Designing a minibinder against a cAMP-dependent protein kinase regulatory subunit

The target, from Saliniradius amylolyticus: MLSQVRIMEILARLPLFRGLTSDERHYILSMPKHFVSFRPKKRLIVEGSHEPFFYVLLSGEAQVFQHQQFVGTVTGGEFIGEMGFICNEPRSATVIATETVVALKLDKESFRMLPARIRELIKDQIIAGLVNRINVQNKVNLSLREQLQRQ

The starting binder, 83 residues long: SSRRLRRRLSSLRAQRREAQEEAAEFSEAAGSSSSDEIILQLFAALQLIEKKVQALIDIIEDWLEEDERDEDRERRRRRRRRS

The predicted pose of the binder on its target:
């Protein structure tokens, strides 16, 4: 069950939402159909599916699988499915809740309806996450160059 | 804001250029029938970096275009009020 009091407590703790005013937090709470919960073992997204939304994880933990292989975890403040949403691509991973997960579900319309300040914060977080993925790939490049030089 | 996005875009375009130049170093070697496995992996990794950087550039350009259209619409409304 999703109560407004519990959701307000979660929004106050997460760095993404910590700087919001009371009015801005109240506006997010006025979007009740966009708050979803997942019980343990429920799938948030399934690899290969086409879905025009993404989640902002608010509380709980989930595991990420590619080709049925565990590749990492996600926790509060992180995004699930943002690349498929933005690039209009099939999901590249399956994400499964390991405990009760509360998330904000955003599609193109609801994302644009967010207050501008919240929308800009989410854009910044998406960009930061994608930059981090590029940096991780650059480390793979460096490792391969070092291996090549040792030949 | 549009200024922050434009600054990020400039940095990403430089990153794309660097990735393209690095991939070019290995392009001919990767196409050889005797290519080293490490060279093939490096070429693939560089192409993946370029693809990821390009995707982010595209997203930011789309957001900037949306901002420009909104600003142009608002300017036209102001001019009509003054006339």
């Amino acid at each position: 069950m999703l109560s407004q009091v519990r959701i307000m407590e979660i929004l106050a703790r997460l760095p993404l939402f910590r700087g919001l005013t009371s009015d801005e937090r109240h506006y997010i709470l006025s979007m009740p159909k966009h708050f979803v919960s997942f019980r343990p073992k429920k799938r948030l997204i399934v690899e290969g599916s086409h879905e025009p939304f993404f989640y902002v994880l608010l509380s709980g933990e989930a595991q990420v699988f590619q080709h049925q292989q565990f590749v990492g975890t996600v926790t509060g403040g992180e995004f699930i499915g943002e690349m498929g949403f933005i690039c209009n691509e099939p999901r590249s991973a399956t994400v499964i809740a390991t405990e009760t997960v509360v998330a904000l579900k955003l599609d193109k319309e609801s994302f644009r309806m967010l207050p501008a300040r919240i929308r800009e914060l989410i854009k910044d977080q998406i960009i930061a996450g994608l930059v981090n993925r590029i940096n991780v790939q650059n480390k793979v490049n460096l490792s391969l160059r070092e291996q090549l030089q040792r030949q | 804001s549009s200024r922050r996005l434009r600054r990020r875009l400039s940095s990403l375009r430089a990153q794309r250029r660097e990735a393209q130049e690095e991939a070019a170093e290995f392009s001919e070697a990767a196409g050889s029938s005797s290519s080293d496995e490490i060279i093939l992996q490096l070429f693939a990794a560089l192409q993946l970096i370029e693809k990821k950087v390009q995707a982010l550039i595209d997203i930011i350009e789309d957001w900037l275009e949306e901002d420009e259209r909104d600003e142009d619409r608002e300017r036209r409304r102001r001019r009509r009020r003054r006339s």

The site runs along a target helix from K123 to L148, with Q151 just beyond it and M83, I86 and E89 nearby. The binder lays its second helix along this stretch. Binder L56, I60 and W63 meet the greasy surface around target I127, L48 and L49's counterpart at the outset, I49, meet polar Q137, and I38 and L42 sit near target L148. The first helix adds salt bridges, from binder R4 to target D124 and binder E25 to target R145. Every structure and outcome here is a computed prediction, untested by experiment.

1. Is L48→T a mutation we would regret ordering? Not really; predicted binding is about unchanged. Threonine rests against target Q137 as leucine did, so this polar neighbor seems not to need a large hydrophobic partner. The starting design remains the running best.

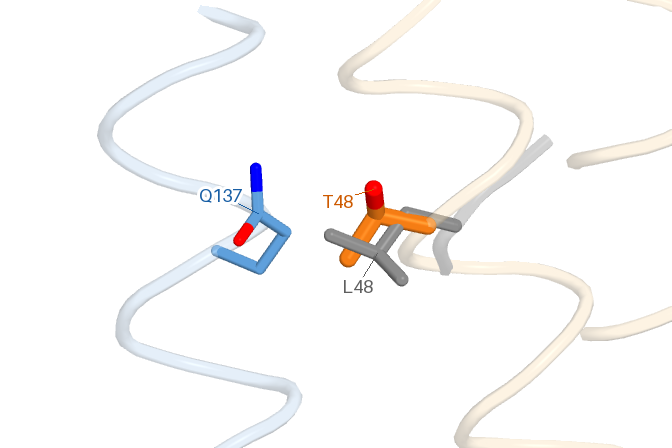
Binder L48→T beside target Q137, with the old side chain in gray, the new one in orange and target residues in blue. The close-ups each come from a single predicted structure, whose polar contacts are dashed; some don't hold up in repeat predictions, and the text doesn't count them.

2. Would L42→F + I60→K make the binder hold the target any differently? Yes, it is predicted to bind far more weakly, and no reliable complex emerges. L42 lay against target N141, L144 and R145, and I60 against target I127. A bulky ring or a charge beside a greasy patch could each be responsible, and we keep neither.

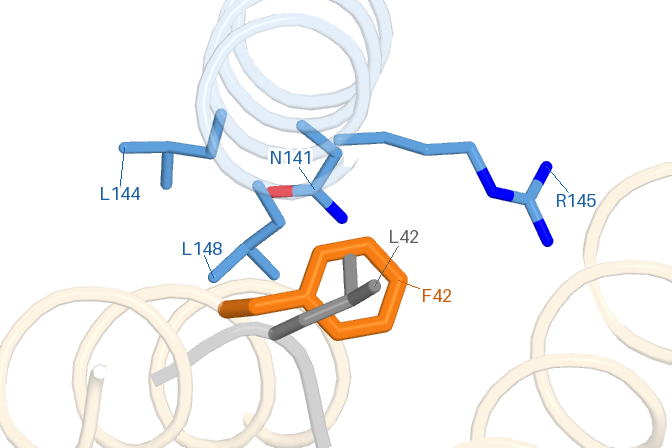
Binder L42→F with target N141, L144, R145 and L148.

3. Is the S1→G + E22→M variant a stronger or weaker binder than the running best? Weaker, by prediction. Position 1 only grazes target E120 either way. Methionine settles against target R145, which E22 hardly reached, but binder Q41 and L42 lose target L144, and I38 loses target Q151. The new contact may come at the second helix's expense, and the pair is dropped.

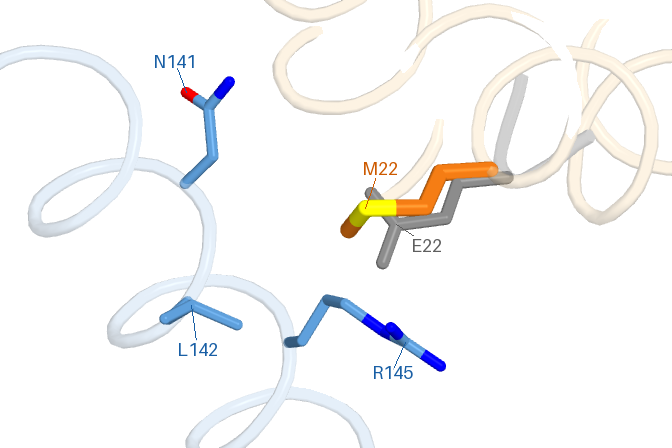
Binder E22→M with target N141, L142 and R145.

4. Does the D36→K variant lose affinity for the target? Yes, a great deal of predicted affinity is lost. Aspartate made a hydrogen bond to target Q151, while lysine finds no lasting partner. Binder S35 takes over that bond, and the salt bridge to target R145 passes from E25 to E22. These exchanges hardly explain so large a drop, but D36 stays.

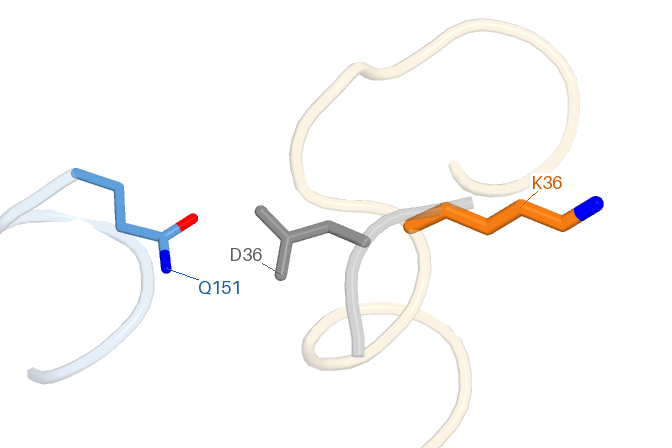
Binder D36→K near target Q151.

5. Would we regret ordering R8→V + A45→E? Probably; modelled binding gets worse. Valine largely gives up the contact that arginine made with target I127. Glutamate forms a hydrogen bond to target Q137, which alanine only brushed, while binder D36 loses its bond to target Q151. We cannot divide the blame, and both mutations are set aside.

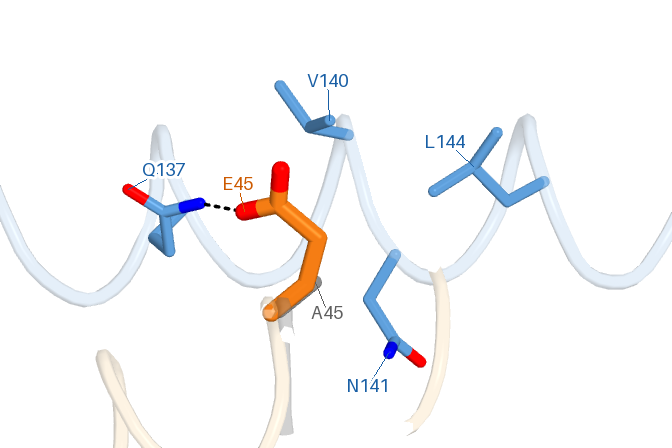
Binder A45→E with target Q137, V140, N141 and L144.

6. Would E22→L change how well the binder holds the target? Yes, binding is expected to be much weaker. Like methionine, leucine leans on target R145, but binder E25 loses its salt bridge to that arginine, D36 loses target Q151, and I38 loses target Q147. This mutation stands alone, suggesting that an acid suits the arginine's surroundings better than a greasy side chain. We keep E22.

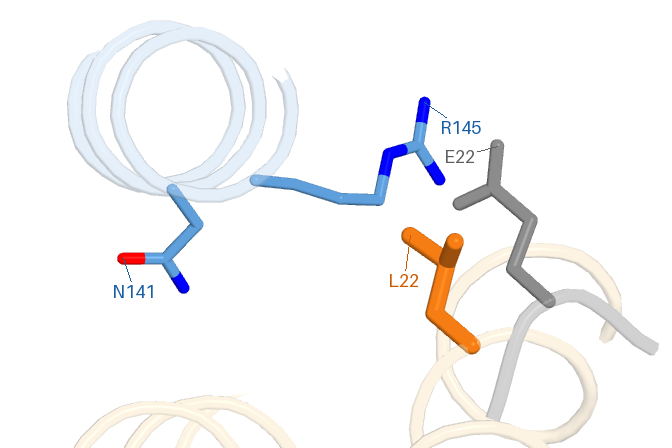
Binder E22→L with target N141 and R145.

7. Does I38→E + I60→L give a stronger or weaker binder? Far weaker, in the prediction. Glutamate retains target L148 and hydrogen-bonds to target Q151, but gives up target Q147. Leucine at 60 still meets target I127. Other contacts shift in both directions, and the salt bridge from binder E25 to target R145 goes. A charge beside L148 is a plausible culprit, though not an isolated one, and neither mutation is kept.

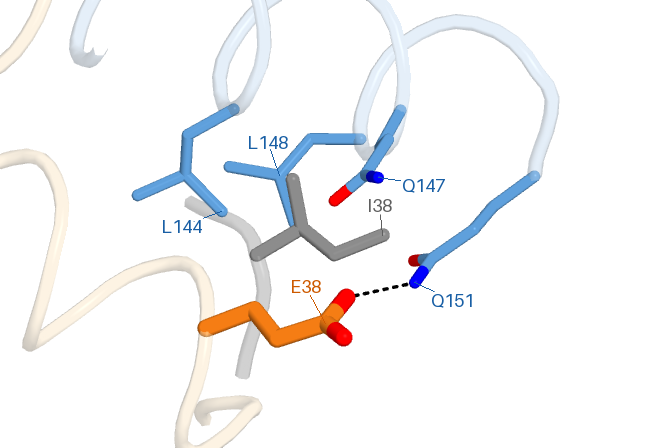
Binder I38→E with target L144, Q147, L148 and Q151.

8. Does the I59→Y variant lose affinity? Yes, its computed affinity falls sharply. Tyrosine keeps isoleucine's contact with target I86 and also reaches target I127, yet further along the helix binder L48 leaves target Q137. The ring may be too large for this hydrophobic spot, nudging the helix out of place. The starting design is still the running best.

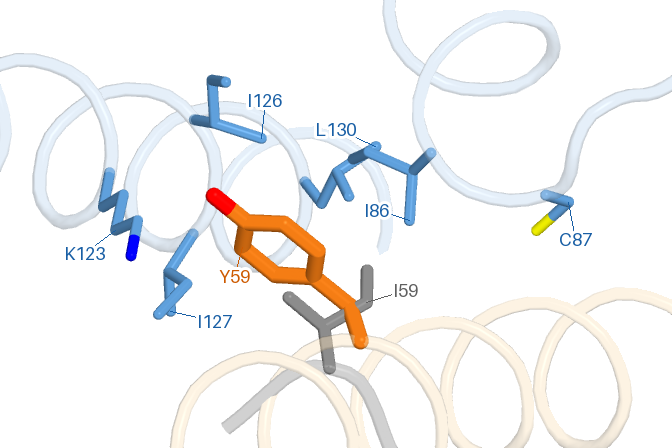
Binder I59→Y with target I86, C87, K123, I126, I127 and L130.

9. Is I49→L + D58→R an order we would regret? No, it improves predicted binding. Leucine meets target Q137 and N138, as isoleucine did, and neither residue at 58 has a steady partner. Nearby, the backbone of binder A45 gains a hydrogen bond to target N141, and binder K52 comes against target Q137. The helix may seat better, though neither mutation can claim sole credit. Both enter the new running best.

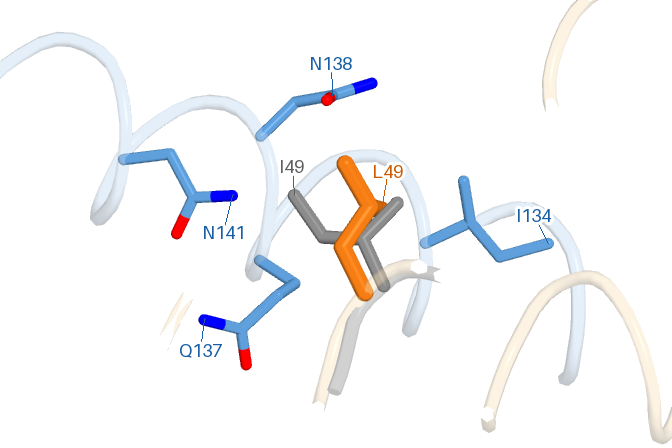
Binder I49→L with target I134, Q137, N138 and N141.

10. Would A45→N + W63→E bind any differently from the running best? Yes, far more weakly, according to the prediction. Asparagine touches target Q137 and still offers target N141 a hydrogen bond. Tryptophan covered target K123, I126 and I127, whereas glutamate forms a salt bridge with K123 and sits near the like charge of target E120. Uncovering the hydrophobic patch probably costs more than the bridge repays, and we discard the pair.

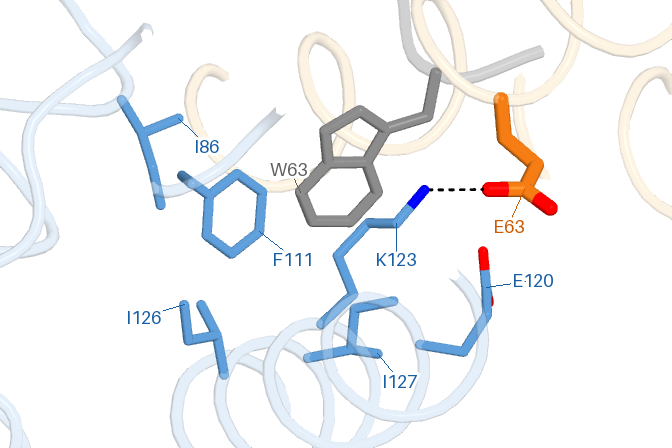
Binder W63→E with target I86, F111, E120, K123, I126 and I127.

11. Is F26→I + A45→H stronger or weaker than the running best? It is modelled as weaker. Isoleucine only skims target L148, where phenylalanine rested. Histidine reaches target V140 and L144 and hydrogen-bonds to target Q137, but the backbone bond to target N141 disappears, and binder K52 leaves Q137. Crowding at 45 or lost bulk at 26 could explain it; neither mutation goes forward.

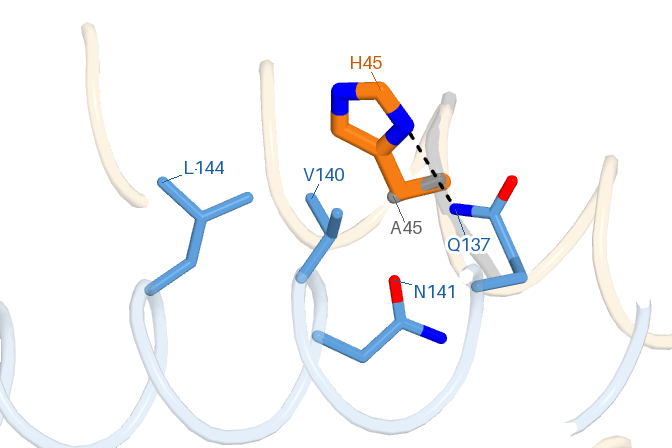
Binder A45→H with target Q137, V140, N141 and L144.

12. Does the L48→K + W63→F variant lose affinity? Yes, the predicted loss is large, and the binder finds no dependable placement. L48 touched target Q137, while W63 spanned target K123, I126 and I127. Since position 48 tolerated threonine, the smaller ring at 63 is the likelier suspect, though that is only an inference. The running best stands.

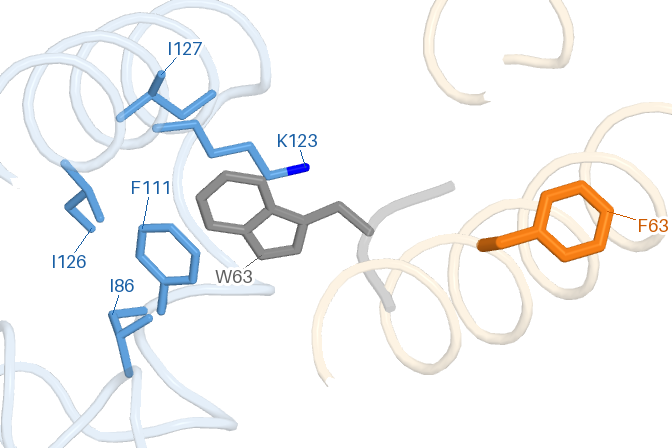
Binder W63→F, with the variant laid onto the earlier design's pose, beside target I86, F111, K123, I126 and I127.

13. Would we be sorry to have ordered L46→Y? No, computed binding improves. Leucine scarcely reached target N141; tyrosine lies against it and hydrogen-bonds to target R145. Binder L42 shifts from target N141 to L148, which binder F26 releases. A long ring with a polar tip appears well suited to these polar neighbors, and this single mutation joins the running best.

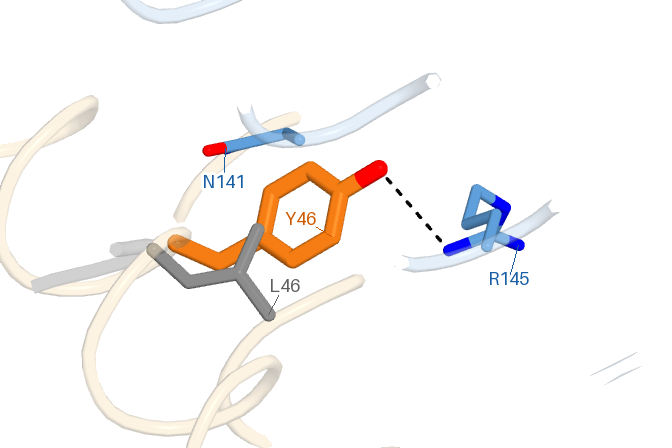
Binder L46→Y with target N141 and R145.

14. Would I59→V + D62→K alter binding? Yes, it is predicted to be stronger. Valine meets target M83 and L130 as well as I86, and lysine leans on I86, where aspartate had no regular contact. Binder R58 now forms a salt bridge with target E89, and K52 touches target R133 and hydrogen-bonds to Q137. Binder R4, R8 and E66 lose their contacts. The smaller side chain may let the helix settle closer, but the gain belongs to the pair, and we carry both forward.

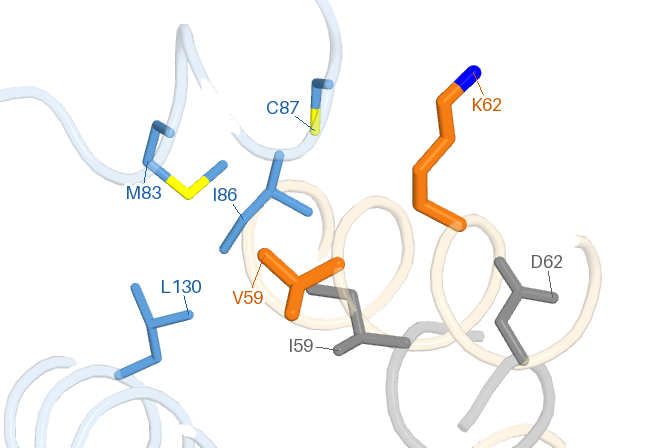
Binder I59→V + D62→K with target M83, I86, C87 and L130.

15. Is the L42→A + R81→G variant the stronger or the weaker binder? Neither; it is predicted to be about on par with the running best. Alanine gives up most of leucine's contact with target L144, R145 and L148, and binder Y46 loses its hydrogen bond. Binder F26 returns to target L148 and R8 to target I127, perhaps compensating. Position 81 has no steady contact either way. We leave the running best as it is.

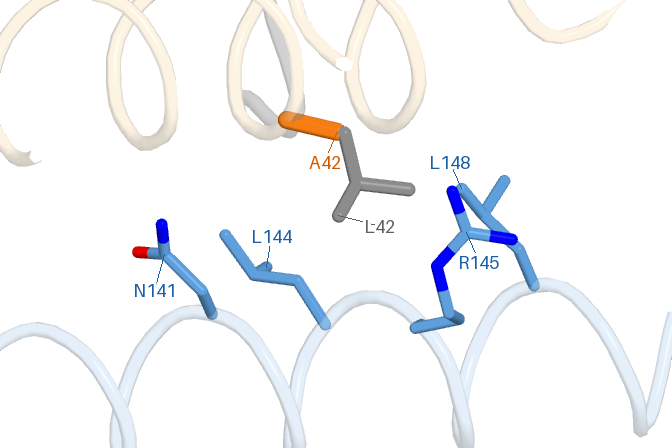
Binder L42→A with target N141, L144, R145 and L148.

16. Does I38→L cost any affinity? No, predicted affinity is essentially preserved. Leucine keeps target Q147 and L148 but lets go of Q151, and binder Q41 slips off target L144. Either branched hydrophobic side chain seems adequate here, so I38 remains.

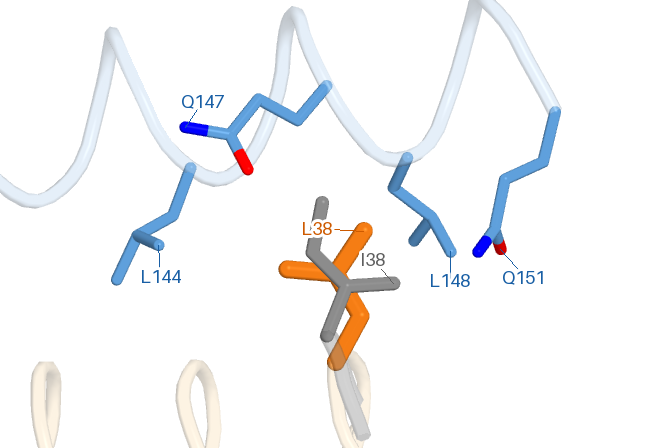
Binder I38→L with target L144, Q147, L148 and Q151.

17. Is Y46→N + L48→I something we would regret ordering? Probably; expected binding gets much worse. Asparagine is polar but short, and hardly reaches target N141 or R145. Isoleucine keeps the contact with target Q137, although binder K52 loses its hydrogen bond there and F26 leaves target R145. Given the gain in trial 13, removing tyrosine is the likelier cause. We keep Y46 and L48.

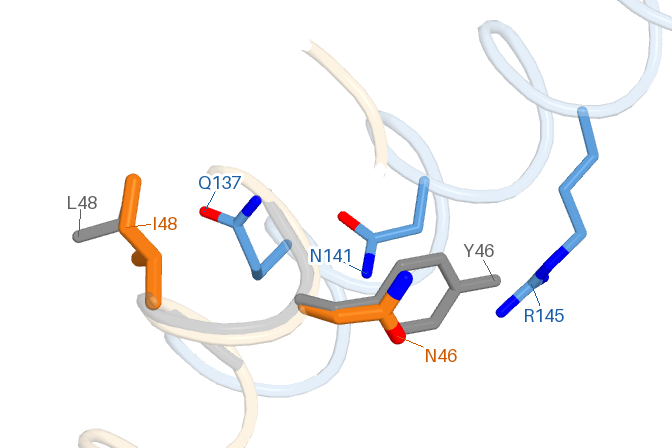
Binder Y46→N + L48→I with target Q137, N141 and R145.

18. Would Q41→E + L42→Y bind differently from the running best? Yes, more weakly, as modelled. Glutamate touches target L144 as glutamine did. Tyrosine adds a hydrogen bond to target R145 but loses L148, while binder F26 leaves R145 and K52 loses its bond to target Q137. Both trials with a ring at 42 have fared poorly, hinting at crowding, though each included another mutation. The pair is dropped.

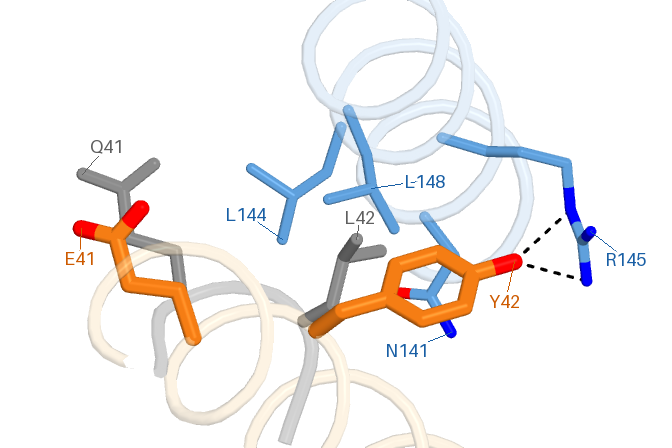
Binder Q41→E + L42→Y with target N141, L144, R145 and L148.

19. Does L48→K + K52→E make a stronger or weaker binder? Neither; the prediction puts it about level. Lysine at 48 maintains the contact with target Q137. Glutamate at 52 trades its hold on Q137 for a salt bridge with target R133, and the backbone of binder A45 picks up a bond to Q137. One polar arrangement seems as good as the other, and the running best is unchanged.

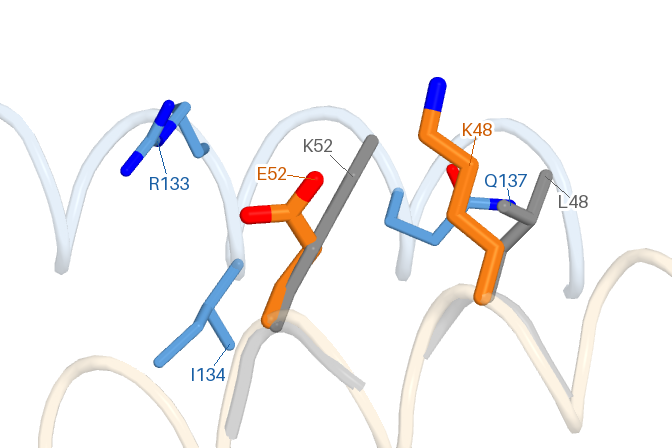
Binder L48→K + K52→E with target R133, I134 and Q137.

The overall best is the design from trial 14, carrying L46→Y + I49→L + D58→R + I59→V + D62→K. It is predicted to bind far better than the start, with a confidently modelled interface.

Its sequence: SSRRLRRRLSSLRAQRREAQEEAAEFSEAAGSSSSDEIILQLFAAYQLLEKKVQALIRVIEKWLEEDERDEDRERRRRRRRRS

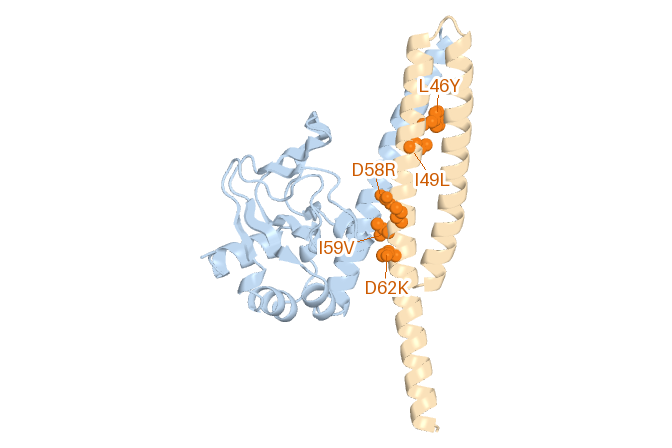
The whole final complex, with the target in pale blue, the binder in pale orange and side chains that differ from the start as orange spheres.

So what does this target want? The predictions favor a long helix that covers its hydrophobic patch with binder V53, L56, V59 and W63. They favor a compact side chain at 59, facing target M83, I86 and L130, and tryptophan at 63, over target I126 and I127. At the patch's edge, binder R58 pairs with target E89 and K62 lies against target I86, although neither mutation was tried alone.

Along the polar middle, the favored residues are tyrosine at binder position 46, reaching target N141 and R145, leucine at 49, and alanine at 45, whose backbone bonds to N141. Positions 48 and 52 allow some choice. Toward target L148, the predictions favor isoleucine or leucine at 38 and leucine or alanine at 42, with the acids at 22 and 36 retained.

The clearest things to avoid, each tried alone, are tyrosine at 59, leucine at 22 and lysine at 36. Paired mutations also caution against rings at 42, larger residues at 45, charges at 38 or 60, and replacing Y46 or W63. An added contact is not enough, since several variants gain one and are still predicted to bind more weakly.